Scientist: The target is a MoaD/ThiS family protein from Actinomycetes: MADPHSISVRYFAAAADVSGCRSEVVAISPDNTLAELVAVLVGRYGPEMERVLSVSAFLVGDELTRDVSRASGSAVDILPPFAGG

The starting antibody Fv, with its heavy chain (HC) and light chain (LC) each numbered sequentially, is: VH: QVQLVQSGAEVKKPGSSVKVSCKASGGTVSLSGASWVRQAPGQGLEWMGGILLLFDLVNYAQKFQGRVTITADESTSTAYMELSSLRSEDTAVYYCARLTLYLNLERNSYYFVMDIWGQGTTVTVSS VL: QSALTQPASVSASPGQSITISCTGTSSDVGSLDSASWYQQHPGKAPKLLIFDVDERASGVSHRFSGSKSGNTASLTISGLQAEDEADYYCASFIGGVVHVFGTGTKVTVL

Structure prediction before any mutation:
Amino acid sequence: MADPHSISVRYFAAAADVSGCRSEVVAISPDNTLAELVAVLVGRYGPEMERVLSVSAFLVGDELTRDVSRASGSAVDILPPFAGG
Amino acid sequence: QVQLVQSGAEVKKPGSSVKVSCKASGGTVSLSGASWVRQAPGQGLEWMGGILLLFDLVNYAQKFQGRVTITADESTSTAYMELSSLRSEDTAVYYCARLTLYLNLERNSYYFVMDIWGQGTTVTVSS
Amino acid sequence: QSALTQPASVSASPGQSITISCTGTSSDVGSLDSASWYQQHPGKAPKLLIFDVDERASGVSHRFSGSKSGNTASLTISGLQAEDEADYYCASFIGGVVHVFGTGTKVTVL
């Protein structure tokens, strides 16, 4: 059950490897930007996560974007470019 | 409904180039990625290359490396494929197909699927 | 890139079931975890039928089903009908933007 001030995050490929999990709930507002979500995740997982997130796309609802100035929304999927590539 | 509309048929001489366009229309969805696939008369489908705008990623089949250029214009939701140094064996129908993200949560993976195809553009190369 | 091998043709009578195989010819494509299938009627663009091995695209009849075992993906058409007469291609997504198509199978309804 999600906190009304939380974001559901799913990690794919290299992002899942670095986080050690496939999904988690992050206690920040969905109104916070993706940049702010990134900062929280980098603080949690360190510089390896920073490297992965710097090249990742984010799926927010139906929109796949790399524009981190946008609001995170309540659910974010983190997609590093094609794991192997 | 989203549709991919390709430019019209072309008749070309050997040694020339052709540029085929593929415009996504009929909705709010921009063209985030496209594949180009050709089919010579009586032959199978042949992947030529593709583009993913979000990652600035372009890749070409080895057979076409050096002769094919795939680009896109995000502002017009249009992808392009240009094939140079044309020969008679390049006579084919050229298709574009939209690349659409599919998530597989069970495998913790994702794919791009060619879900919507253009009507095809016939290119005939003859003297 | 390695070819995906399909039988050249398959024939059956209306109401029968057919299965079209799609076999990877190298270890790089052997899992076929991303296998997809396309139907193409003469003079028409291909149409996505199946993706992710066994997921039907929107509006595709339940007569079409997909599966895999080892390096082989399969498309099964049950209750064969005249409109199923077409060419069928498998494909695999192998990373980046790269796809590999199978050799194609012509289905003839007798």

Colleague: Every structure and outcome here is computed, with nothing measured in a lab.

Scientist: Does HC Y110N undermine what the starting baseline does well?

Colleague: No, it is predicted to keep pace, so the baseline stays. Asparagine loses tyrosine's contact with target F82 but still touches L79 and hydrogen-bonds to the P80 backbone. New hydrogen bonds elsewhere, to target R66 and P81, may compensate.

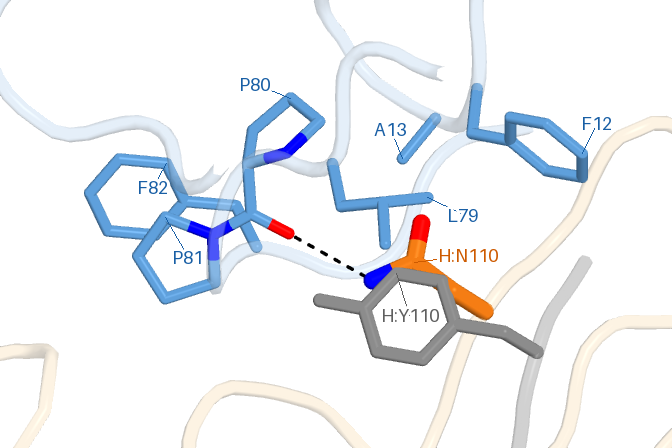
HC Y110N near target L79, P80 and F82, with the old side chain gray, the new one orange and target residues blue. The close-ups each come from a single predicted structure, whose polar contacts are dashed; the text goes by what most predictions agree on, which may be fewer bonds.

Scientist: Is HC E106Q a favourable swap for binding?

Colleague: It is neutral in the prediction, and isn't kept. A backbone hydrogen bond to target R22 fades to a marginal contact, suggesting that neither this bond nor glutamate's charge matters much.

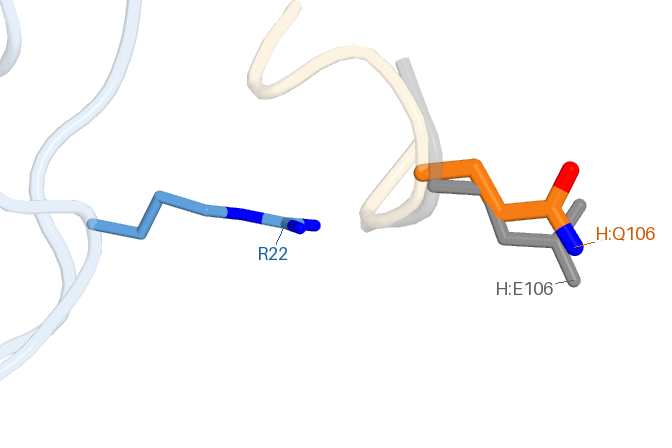
HC E106Q beside target R22.

Scientist: Tell me plainly whether HC Y110K helps or harms.

Colleague: It harms predicted binding severely. Tyrosine lies against target L79 and F82 and bonds to the P80 backbone, whereas the lysine variant cannot be placed reliably. A charge may be costly on that greasy patch.

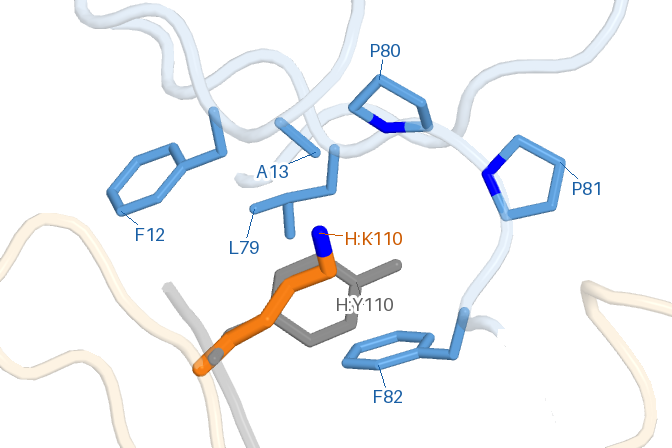
HC Y110K with target L79, P80 and F82.

Scientist: Does LC G96L reduce affinity?

Colleague: No, it raises predicted affinity and becomes the baseline. Glycine only grazes target F82, while leucine rests against P81. Covering that nonpolar ring probably outweighs the contact lost between LC F93 and target F82.

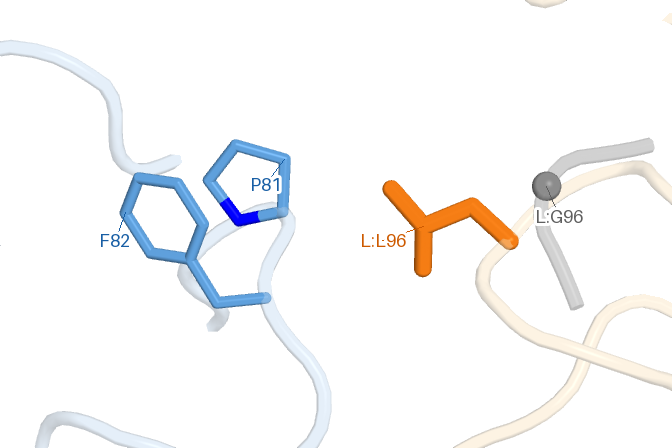
LC G96L near target P81 and F82.

Scientist: Could HC L103R give a tighter hold?

Colleague: No, the modelled hold stays similar, and leucine remains. Leucine contacts target F12 and L79; arginine contacts F12 and L59 and forms a salt bridge with D77. Repulsion from nearby target R10 may cancel that gain.

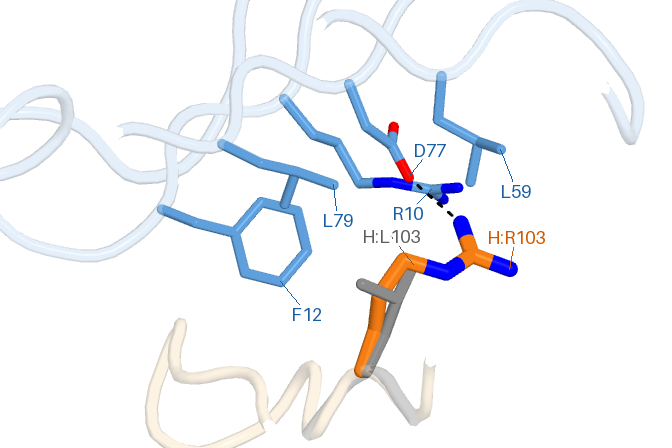
HC L103R among target R10, F12, L59, D77 and L79.

Scientist: Does HC Y110M undermine the baseline?

Colleague: Yes, predicted binding suffers badly. Tyrosine sits against target L79 and P80, but methionine yields no dependable arrangement. Since asparagine is tolerated and lysine isn't, I infer that the position needs an uncharged hydrogen-bond donor for the P80 backbone.

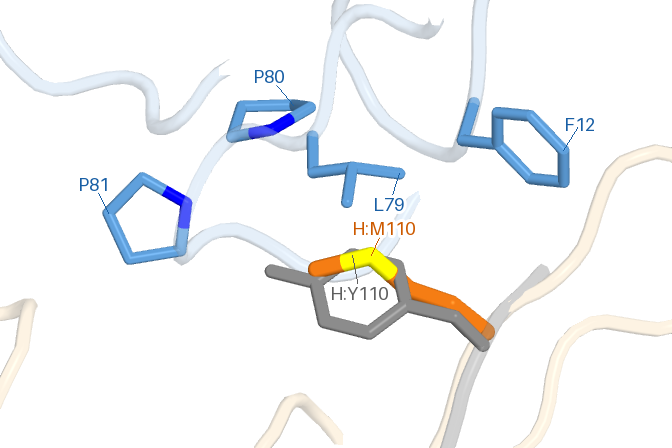
HC Y110M near target F12, L79, P80 and P81.

Scientist: Could you say whether HC F55D is favourable?

Colleague: It is predicted to be strongly unfavourable. Phenylalanine covers target A57 and P81. With aspartate the binder shifts, and the new residue hydrogen-bonds to target T65 and the R66 backbone. Those polar bonds apparently cannot replace the ring's nonpolar packing.

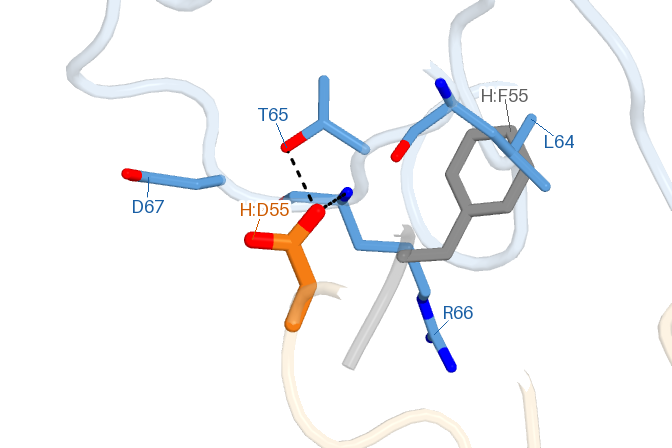
HC F55D near target T65 and R66, with the old binder overlaid on the new pose.

Scientist: Does HC L101Y help or harm?

Colleague: It harms computed binding. Leucine nestles among target L59, L64 and L79, while tyrosine keeps only L64, and HC L105 loses its backbone hydrogen bond to target R22. A bulky, rigid ring probably fits this leucine cluster poorly.

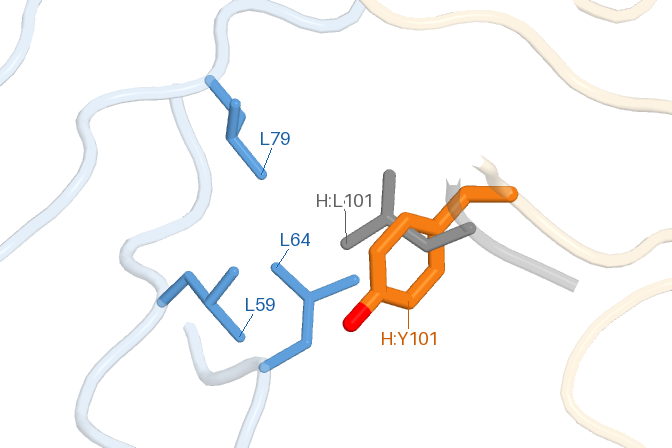
HC L101Y among target L59, L64 and L79.

Scientist: Does LC L96V lower affinity?

Colleague: No, expected affinity is about the same, so leucine stays. The shorter valine only brushes target P81 and F82, suggesting that leucine's fuller contact with P81 is not the whole reason it beats glycine.

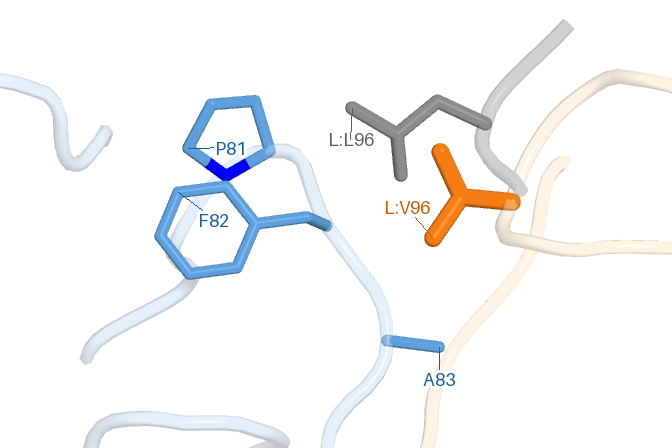
LC L96V beside target P81, F82 and A83.

Scientist: Could HC F112Y tighten the hold?

Colleague: No, the predicted hold is looser. Both rings merely skim target L64, though HC L54 loses contact with target A57. The contacts don't clearly explain the added hydroxyl's cost.

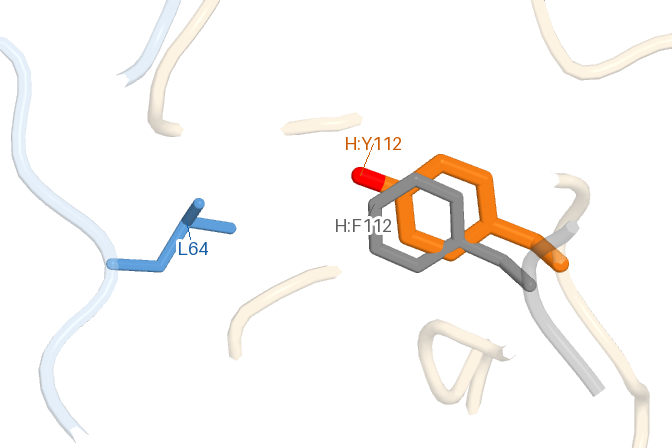
HC F112Y beside target L64.

Scientist: Does HC L103V undermine what the baseline achieves?

Colleague: Yes, it weakens modelled binding. Valine keeps target F12 but loses L79, and HC N108 loses its backbone bond to target A13. As arginine is tolerated here, reach seems to matter.

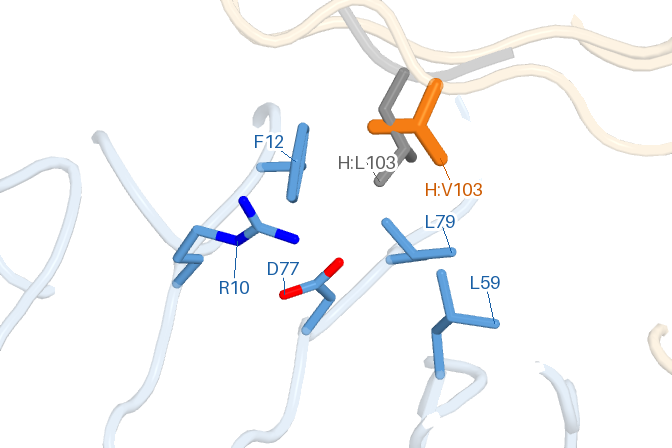
HC L103V near target F12, L59 and L79.

Scientist: Would HC L54K be favourable?

Colleague: No, the prediction is very unfavourable. Leucine spans target A57, L64, T65 and R66, while lysine scarcely reaches E63 and L64. The binder moves, separating HC F55 from target P81 and HC L103 from target L79. Lysine's charge probably resists burial here.

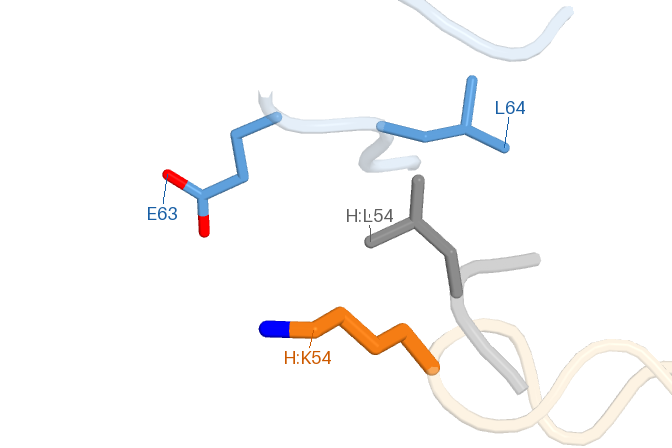
HC L54K near target E63 and L64, with the old binder overlaid on the new pose.

Scientist: Tell me whether HC L54A helps or harms.

Colleague: Neither, really, by prediction, so the baseline stands. Of leucine's partners, alanine keeps only target L64. Other contacts may make up the difference: HC F112 settles against target L64, and both HC Y110 and LC L96 against target F82.

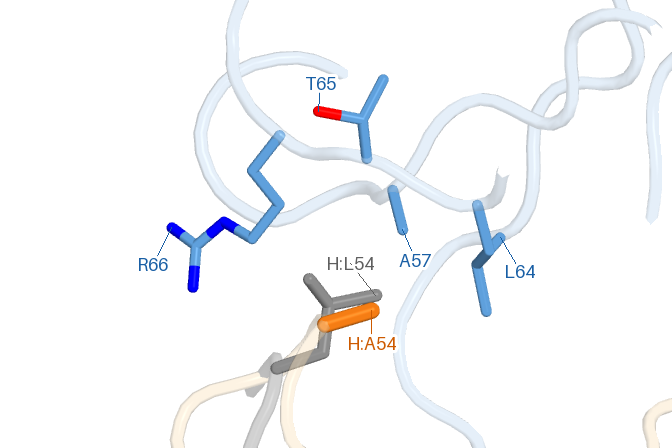
HC L54A with target A57, L64, T65 and R66.

Scientist: Does HC N108A reduce affinity?

Colleague: No, computed affinity rises, and this variant becomes the baseline. Alanine gives up asparagine's hydrogen bonds to target R22 and the Y11 backbone, yet still leans on R22 and keeps the backbone-to-backbone bond with A13. Perhaps the lost bonds don't repay the cost of stripping water from the amide.

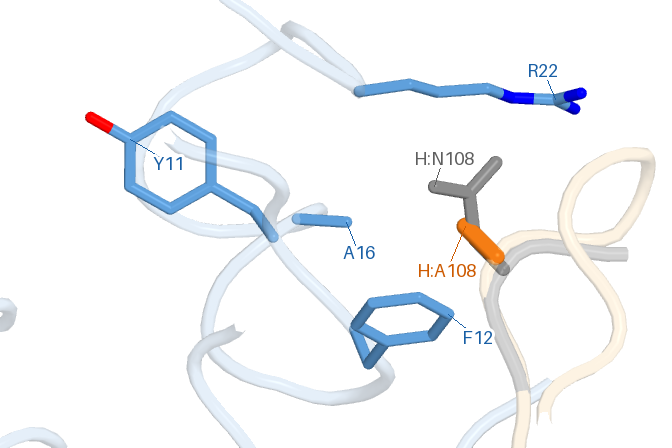
HC N108A near target Y11, F12, A16 and R22.

Scientist: Could LC L96I give a firmer hold?

Colleague: No, the expected hold is similar, and leucine is retained. Both isomers lie against target P81, which seems indifferent to where the side chain branches.

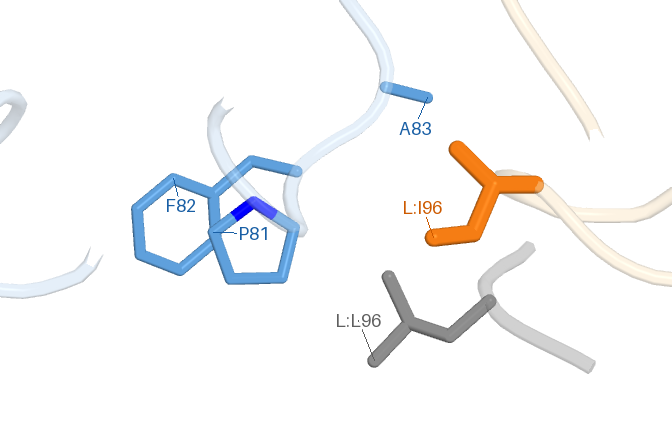
LC L96I beside target P81, F82 and A83.

Scientist: Does LC F93P undermine the baseline?

Colleague: No, it is predicted to build on it, and the swap carries forward. Neither residue touches the target consistently, but HC Y110 regains contact with target F82. Proline may act indirectly, by restricting the shape of the LC loop.

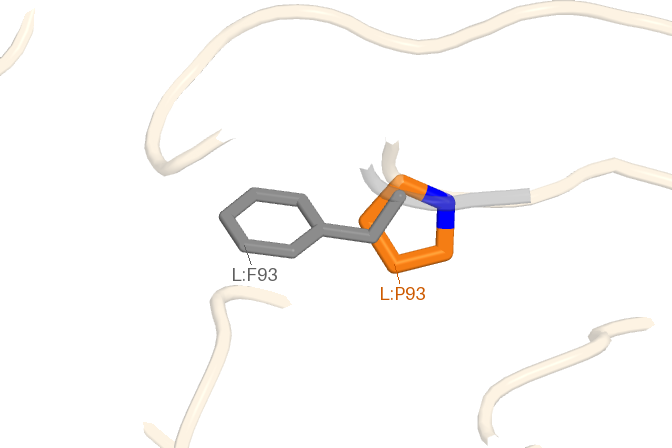
LC F93P, with no target residue close enough to be drawn.

Scientist: Is HC L54V favourable for binding?

Colleague: Yes, the prediction is favourable, making this the new baseline. Valine keeps leucine's contacts with target L64, T65 and R66, and HC F112 now rests on L64 too. It may leave room for that contact, as alanine seems to, while covering more of the target itself.

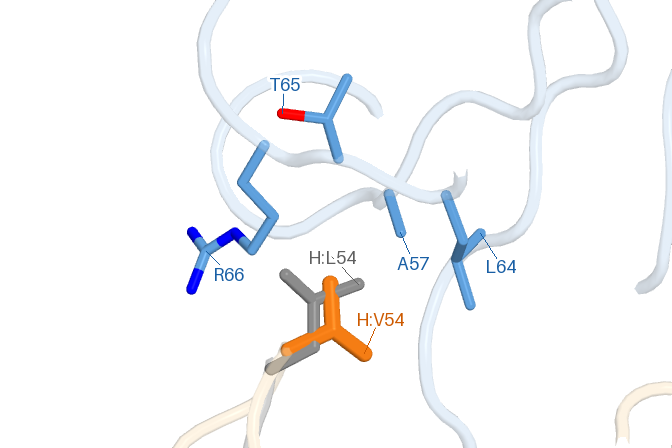
HC L54V with target A57, L64, T65 and R66.

Scientist: Which variant is best overall?

Colleague: The one combining HC L54V, HC N108A, LC F93P and LC G96L. It is predicted to bind far better than the start, with a confidently modelled interface. Its sequence is: VH: QVQLVQSGAEVKKPGSSVKVSCKASGGTVSLSGASWVRQAPGQGLEWMGGILLVFDLVNYAQKFQGRVTITADESTSTAYMELSSLRSEDTAVYYCARLTLYLNLERASYYFVMDIWGQGTTVTVSS VL: QSALTQPASVSASPGQSITISCTGTSSDVGSLDSASWYQQHPGKAPKLLIFDVDERASGVSHRFSGSKSGNTASLTISGLQAEDEADYYCASPIGLVVHVFGTGTKVTVL

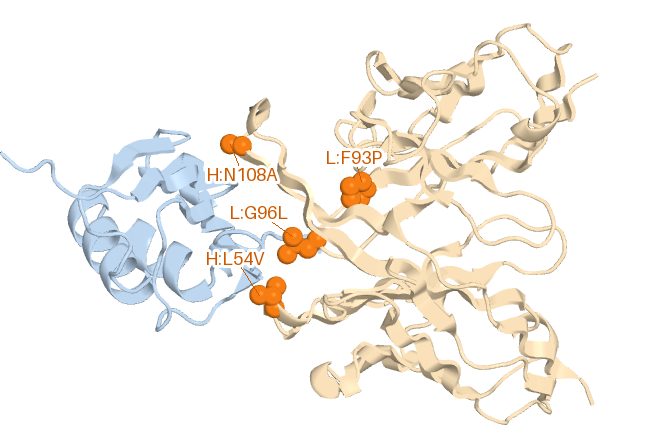
The whole final complex, with the target pale blue, the binder pale orange and side chains that differ from the start as orange spheres.

Scientist: What does this target want from a binder?

Colleague: The predictions favour well-fitted nonpolar side chains, supported by hydrogen bonds to the target's backbone. HC carries most of the interface: F55 against target A57 and P81, L101 in the target's leucine cluster, and a long enough side chain at 103 against target F12 and its neighbours. HC 110 appears to need an uncharged donor, tyrosine or asparagine, for the backbone of target P80.

Around these, they favour compact valine at HC 54, alanine at HC 108, proline at LC 93 and a branched nonpolar residue at LC 96, near target P81. They argue most strongly against lysine at HC 54 or 110, aspartate at HC 55 and methionine at HC 110. Tyrosine at HC 101 or 112 and valine at HC 103 carry smaller but clear predicted costs.